Researcher: A methionine sits on a helix of the target, sharing the site with a histidine and some strand tyrosines. The protein is a DUF4258 domain-containing protein from Sorangium, possibly just one domain of it.

The target sequence is MGGMGPKKLPDTPEEVLAYAQEKLREPGGYTYANHAIHERMDERNATVRDVKRAIRTATTAIRQPNGTWRLAGGTDSEGEPLVPVVDIRQQTMIIVNVL

The starting minibinder, of 78 residues, is MSKVEKLFEQLKKFLPDSAEAFDELLDKVEKGKFSKKEKKKLAKKLQKIVYSNKNLKNSPKRKKAAMLLDALADEIED

The two are predicted to dock like this:
Amino acid sequence: MGGMGPKKLPDTPEEVLAYAQEKLREPGGYTYANHAIHERMDERNATVRDVKRAIRTATTAIRQPNGTWRLAGGTDSEGEPLVPVVDIRQQTMIIVNVL
Amino acid sequence: MSKVEKLFEQLKKFLPDSAEAFDELLDKVEKGKFSKKEKKKLAKKLQKIVYSNKNLKNSPKRKKAAMLLDALADEIED
Repeated sequence: MGGMGPKKLPDTPEEVLAYAQEKLREPGGYTYANHAIHERMDERNATVRDVKRAIRTATTAIRQPNGTWRLAGGTDSEGEPLVPVVDIRQQTMIIVNVL
Repeated sequence: MSKVEKLFEQLKKFLPDSAEAFDELLDKVEKGKFSKKEKKKLAKKLQKIVYSNKNLKNSPKRKKAAMLLDALADEIED
């Protein structure tokens, strides 16, 4: 509820990973950038279910120079490595790439 | 109505321009006996139908679409 001012965004690997996993469980907690859904996920033969599993099973978050985060250590639904890249926003996250 | 049918109905109401594509996909899903690979192909087709829809131009619609897509993909791949 609340929403009085901007909340402090997560800024450590542990906080970011927890935030991303929480957003998977929230209605409307995340979405996909066009580049991710139309290009990168197709190149990786990844569905939205694969990306969700990779986020749920990720073990760390690595900050990129542009301020996005690699959620690494997780796997797709077939057990293969998949690394979603997320842009953390107030109250949401945007999946901007998959590696 | 099954859970899959209900989710497709919600998608059709939300993204009516894709209704015919959703109906075709529902028919395939209701045939039932697909391999894991075939189920993944159906889930990928659903993903493309949803995100190619021209009504997904702003953030609120994209969040709703992601939610419905996630639920339906889980049903298809299970």

Modeller: Every structure and binding verdict here comes from computation, not experiment. Swaps are in the binder, and the residues they touch are the target's. Each design is compared with the baseline, the best so far, which stays until beaten.

Researcher: What does Q47Y do, in binder helix 3?

Modeller: The start has no reliable pose, so Q47 has no known partners. Predicted affinity falls, though the comparison is uncertain because this design is also poorly placed.

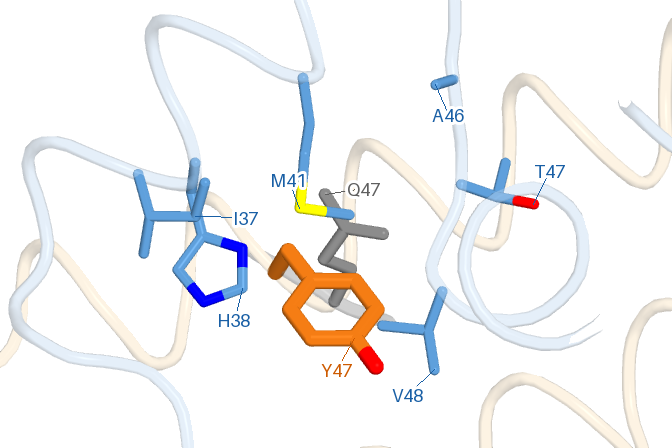
Q47Y near target I37, H38 and V48, with the old side chain gray, the new one orange and target residues blue. Each close-up shows one of several predicted models, with close polar atoms joined by dashes; the text goes by what most predictions agree on, which may be fewer bonds.

Researcher: And Y51F, in the same unplaced helix?

Modeller: Predicted affinity rises sharply, making this the baseline. A credible pose appears, with F51 against target Y32, I37, H38, M41 and V48. This largely nonpolar patch probably suits a ring with no hydroxyl to bury.

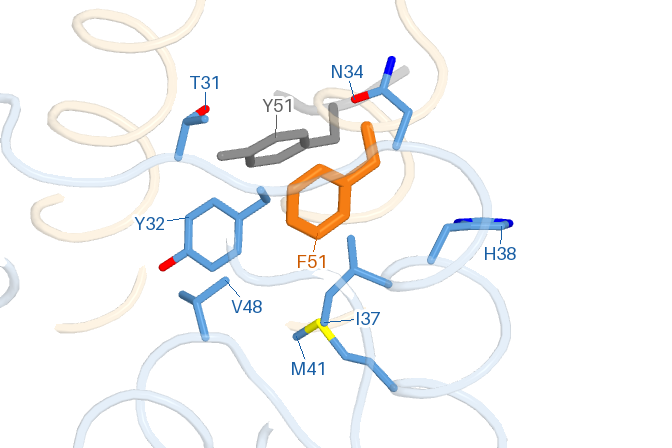
Y51F with target Y32, I37, H38, M41 and V48.

Researcher: What about M67F with E77Q, in helix 4?

Modeller: M67 rests on target P27 and G28, while E77 packs and hydrogen-bonds with T47 and R49. The pair brings a steep fall in predicted affinity. F67 touches only P27, and Q77 keeps its hydrogen bonds but stops packing on T47. Losing negative charge beside R49 may matter, though neither swap is isolated.

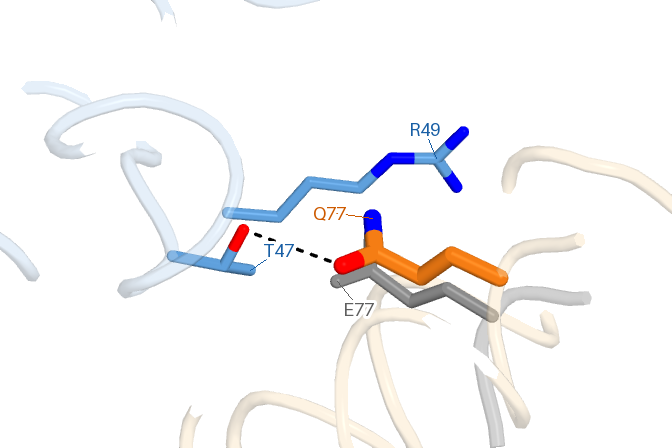
E77Q with target T47 and R49.

Researcher: Suppose A43D, K48V and D74N come together?

Modeller: A43 grazes target T47, K48 grazes H38, and D74 forms salt bridges with R49 and K52. Predicted affinity falls a long way, and the pose becomes unreliable. Neutral asparagine cannot make those bridges, which is one possible cause.

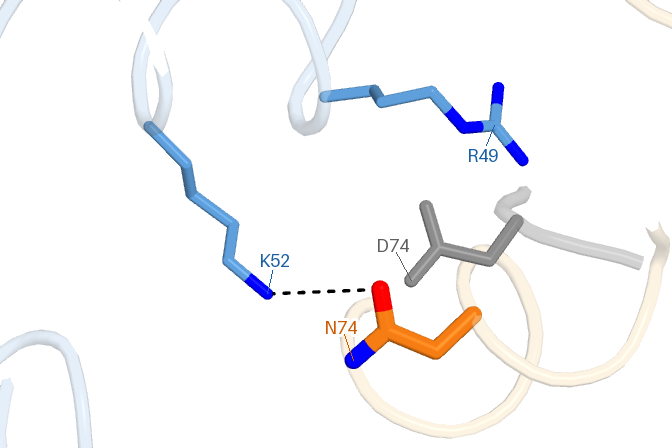
D74N with target R49 and K52.

Researcher: How about K48P and K63L?

Modeller: K48 just reaches target H38, and K63 brushes G28, Y30, T31 and T92. Again predicted affinity falls heavily, leaving no trustworthy pose. Proline could disrupt helix 3, but the leucine may share the blame.

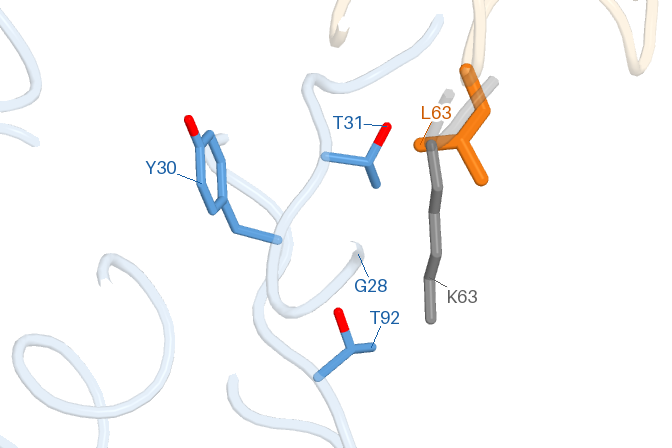
K63L with target G28, Y30, T31 and T92.

Researcher: K36R and K44M both sit in helix 3. What happens?

Modeller: K36 hardly reaches target E78, while K44 has a salt bridge to D42 and a hydrogen bond to N45. Predicted affinity rises, and both swaps enter the baseline. R36 forms a salt bridge with E78, and M44 lies across D42, N45, A46 and T47. Arginine's reach and methionine's flexible, nonpolar chain could each help.

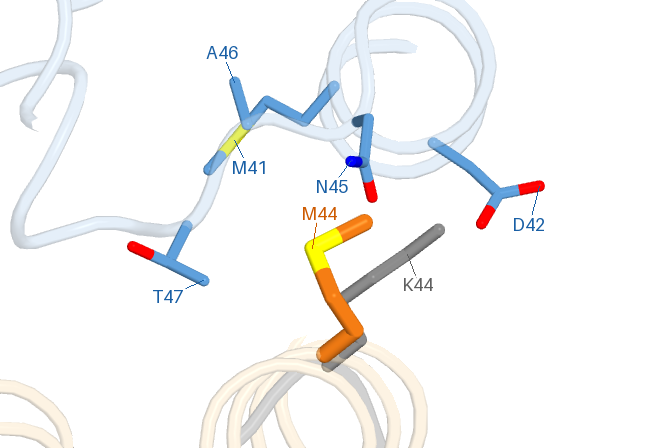
K44M with target D42, N45, A46 and T47.

Researcher: What of F51W with L56H?

Modeller: F51 sits on target Y32, H38, M41 and V48, while L56, in a loop, has no lasting partner. There is a large fall in predicted affinity. W51 keeps those neighbours and H56 meets H35, but binder A66 and D70 lose contacts with the strand bearing Y30 and Y32. The larger ring may displace helix 4, though H56 could contribute.

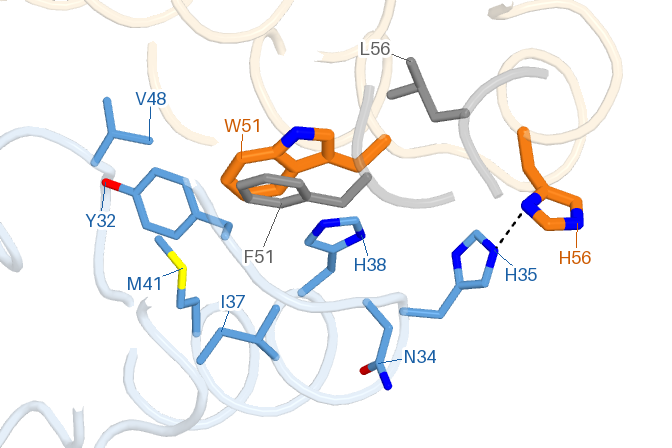
F51W and L56H with target Y32, H35, H38, M41 and V48.

Researcher: And M44T plus E77Y?

Modeller: M44 covers target D42 and N45 through T47, and E77 holds T47 and R49. Predicted affinity falls steeply, with no dependable pose. Short, branched threonine may cover less of that loop, while tyrosine removes a charge near R49.

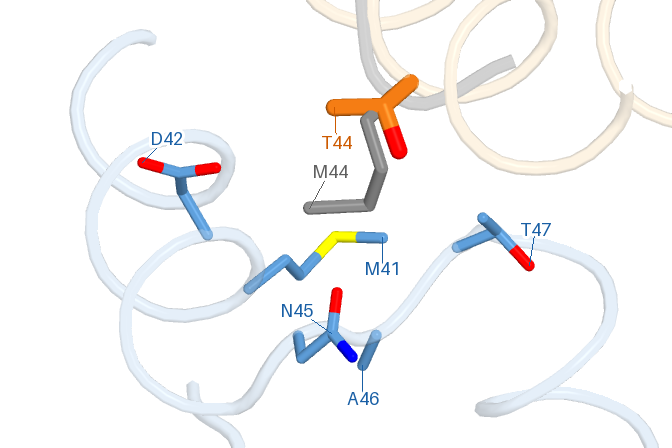
M44T with target D42, N45, A46 and T47.

Researcher: What does A73H do alone, in helix 4?

Modeller: A73 only skims target V48. With histidine, predicted affinity falls far. H73 packs on T47, while binder D70 loses its hydrogen bonds to Y30 and Y32. There is probably too little room for a ring without shifting the helix.

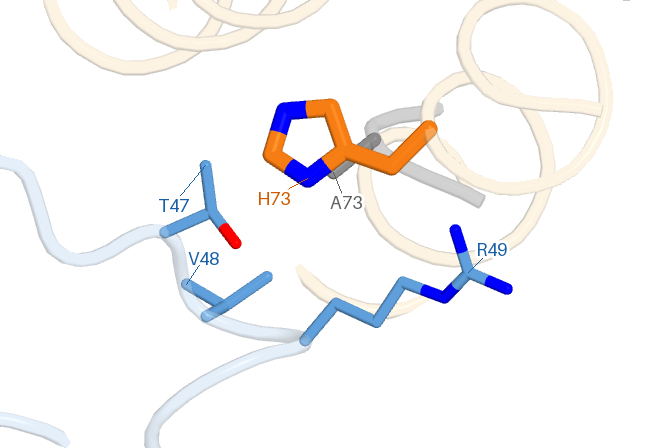
A73H with target T47, V48 and R49.

Researcher: How do A43I and N53D fare?

Modeller: A43 lightly touches target T47, and N53, in a loop, has no regular contact. Predicted affinity rises, so both join the baseline. I43 packs against T47, plausibly filling space that alanine leaves. D53 remains without a partner, but binder S52 now meets H38 and N58 hydrogen-bonds to N34, so the credit cannot be divided.

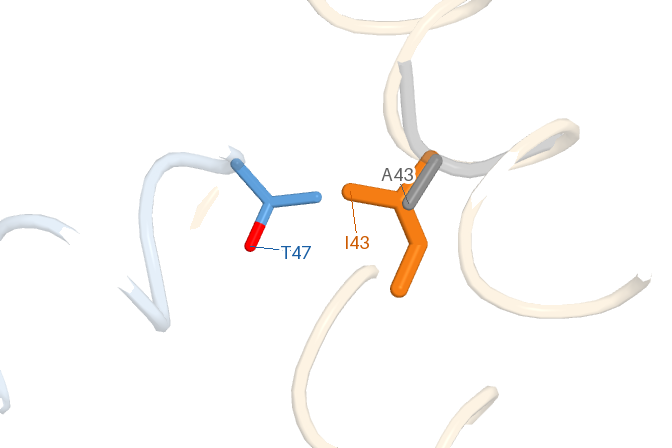
A43I with target T47.

Researcher: What about D78A, at the binder's tip?

Modeller: D78 only brushes target R49. Predicted affinity holds about level, and the baseline stays. A78 has no stable contact, suggesting this position contributes little. Binder R36 also loses its bridge to target E78, at no evident cost.

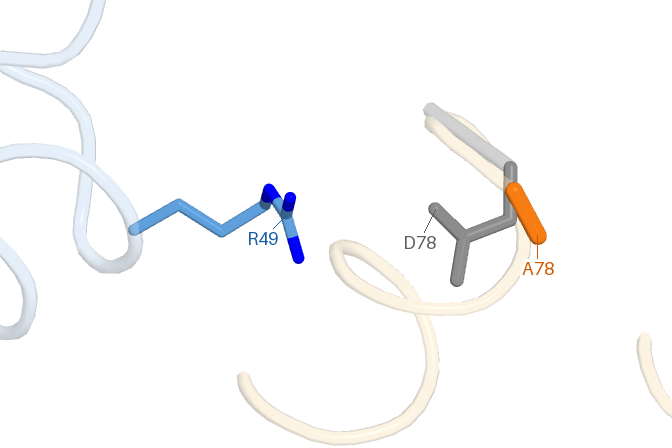
D78A with target R49.

Researcher: And E77Y by itself?

Modeller: In this baseline, E77 packs on target R49 and forms a salt bridge with it. The swap makes predicted affinity fall sharply. Y77 keeps the packing without the bridge, and binder F51 slips off H38 and M41. An acid probably suits this spot better than a neutral ring.

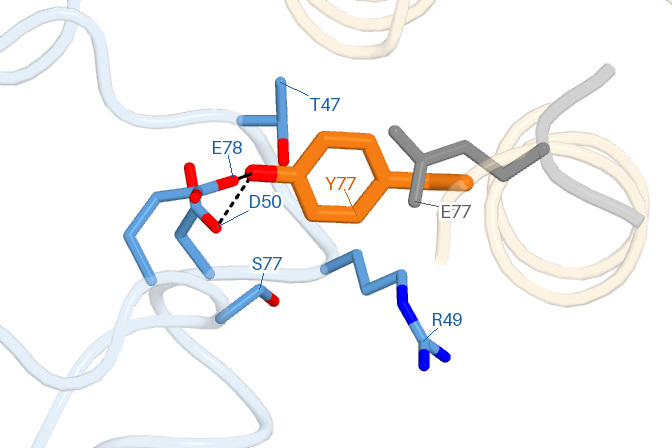
E77Y with target T47, R49 and D50.

Researcher: What if M44R comes with E77D?

Modeller: M44 spans target D42 and N45 through T47, and E77 pairs with R49. Predicted affinity falls by a wide margin. Yet D77 keeps the salt bridge, and R44 bonds to D42 and N45, though it stops packing on D42 and A46. Polar bonds may not replace methionine's packing, or aspartate may be too short; the contacts do not settle it.

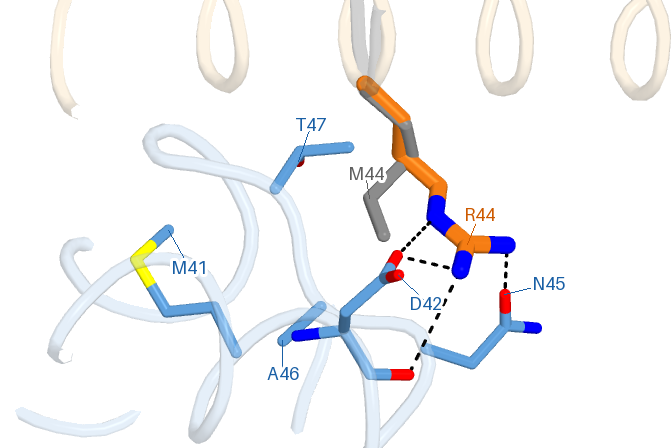
M44R with target D42, N45, A46 and T47.

Researcher: Does D27K, in helix 2, matter?

Modeller: D27 has no consistent target contact. Predicted affinity is essentially unchanged, so the baseline stands. K27 has no partner either, and is presumably too remote for its charge to count.

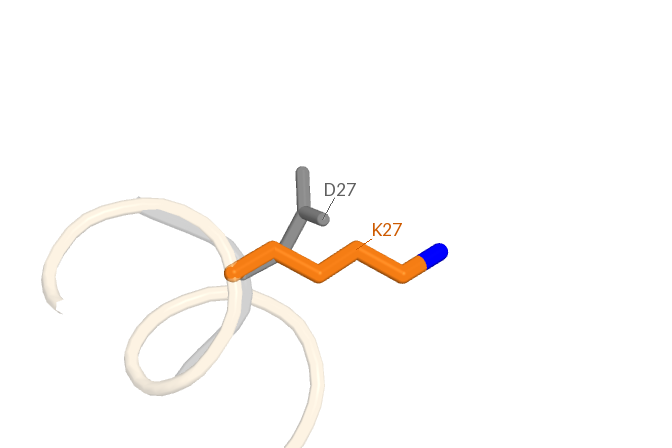
D27K, with no target residue close enough to draw.

Researcher: What about L56Y, R62M and A66W?

Modeller: L56 grazes target N34 and A66 grazes Y32. R62 packs on N34 and hydrogen-bonds to the backbone of Y32 and A33. Together the swaps cause a large fall in predicted affinity. W66 gains a hold on T31 and Y32, but Y56 and M62 barely reach the target. Methionine cannot replace arginine's hydrogen bonds, and the added rings may crowd the strand.

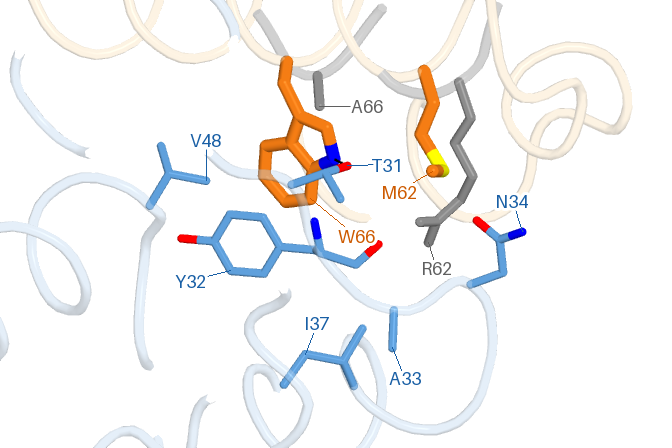
R62M and A66W with target T31, Y32, A33 and N34.

Researcher: And E30K, S59L and M67K?

Modeller: Binder E30 and S59 have no persistent partners, and M67 rests on target G28. Predicted affinity rises, and all three enter the baseline. L59 packs on I94, K30 remains unpaired, and K67 merely skims P27 and G28. The nonpolar contact with I94 is a plausible source of the gain, though nothing isolates it.

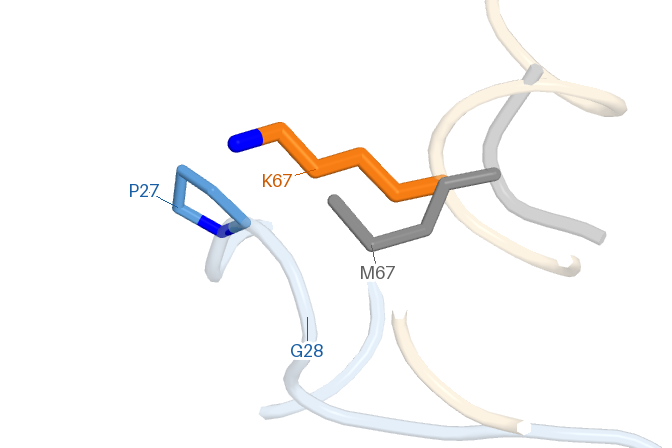
M67K with target P27 and G28.

Researcher: How does L56P with K64L turn out?

Modeller: Neither L56 nor K64, in helix 4, regularly touches the target. Predicted affinity falls steeply. P56 and L64 find no partners either, and small contact shifts elsewhere do not clearly explain the result. Proline might distort the loop linking the binding helices.

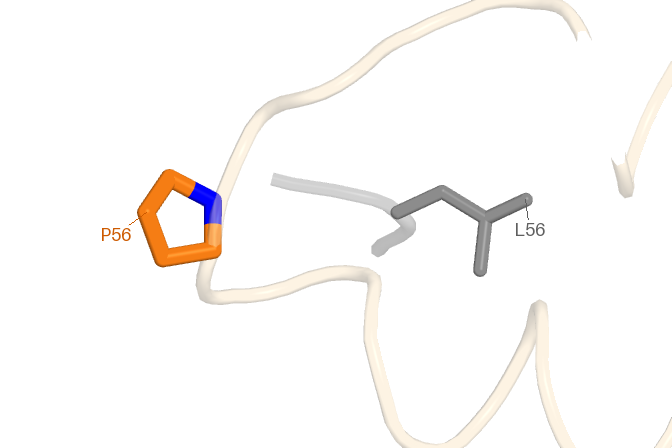
L56P, with the old binder laid onto the new pose and no target residue close enough to draw.

Researcher: Which design comes out best overall?

Modeller: The one carrying E30K, K36R, A43I, K44M, Y51F, N53D, S59L and M67K. Its modelled interface is confident, and its predicted affinity is far above the start's.

Its sequence is MSKVEKLFEQLKKFLPDSAEAFDELLDKVKKGKFSRKEKKKLIMKLQKIVFSDKNLKNLPKRKKAAKLLDALADEIED

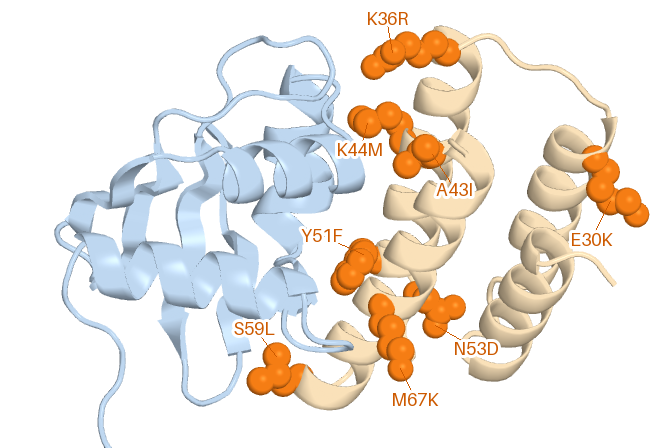
The final complex, with the target pale blue, the binder pale orange and side chains that differ from the start as orange spheres.

Researcher: So what does this target want from a binder?

Modeller: The predictions favor nonpolar packing bordered by polar contacts, from helices 3 and 4. The clearest preference is phenylalanine at binder position 51, against target Y32 and I37. Binder I43 and M44 cover the loop around target T47, and L59 meets I94, although each arrives alongside other swaps.

In the modelled complex, binder Q47 and R62 hydrogen-bond to the target's backbone. Acids at binder positions 70, 74 and 77 face target K52 and R49, while binder R36, K40 and K48 pair with target E78, D50 and D42.

The predictions argue against tyrosine at binder positions 51 and 77, and against histidine in place of the small A73. Less certainly, since they come from combined swaps, they discourage tryptophan at 51 or 66, proline at 48 or 56, and giving up M44, R62 or D74.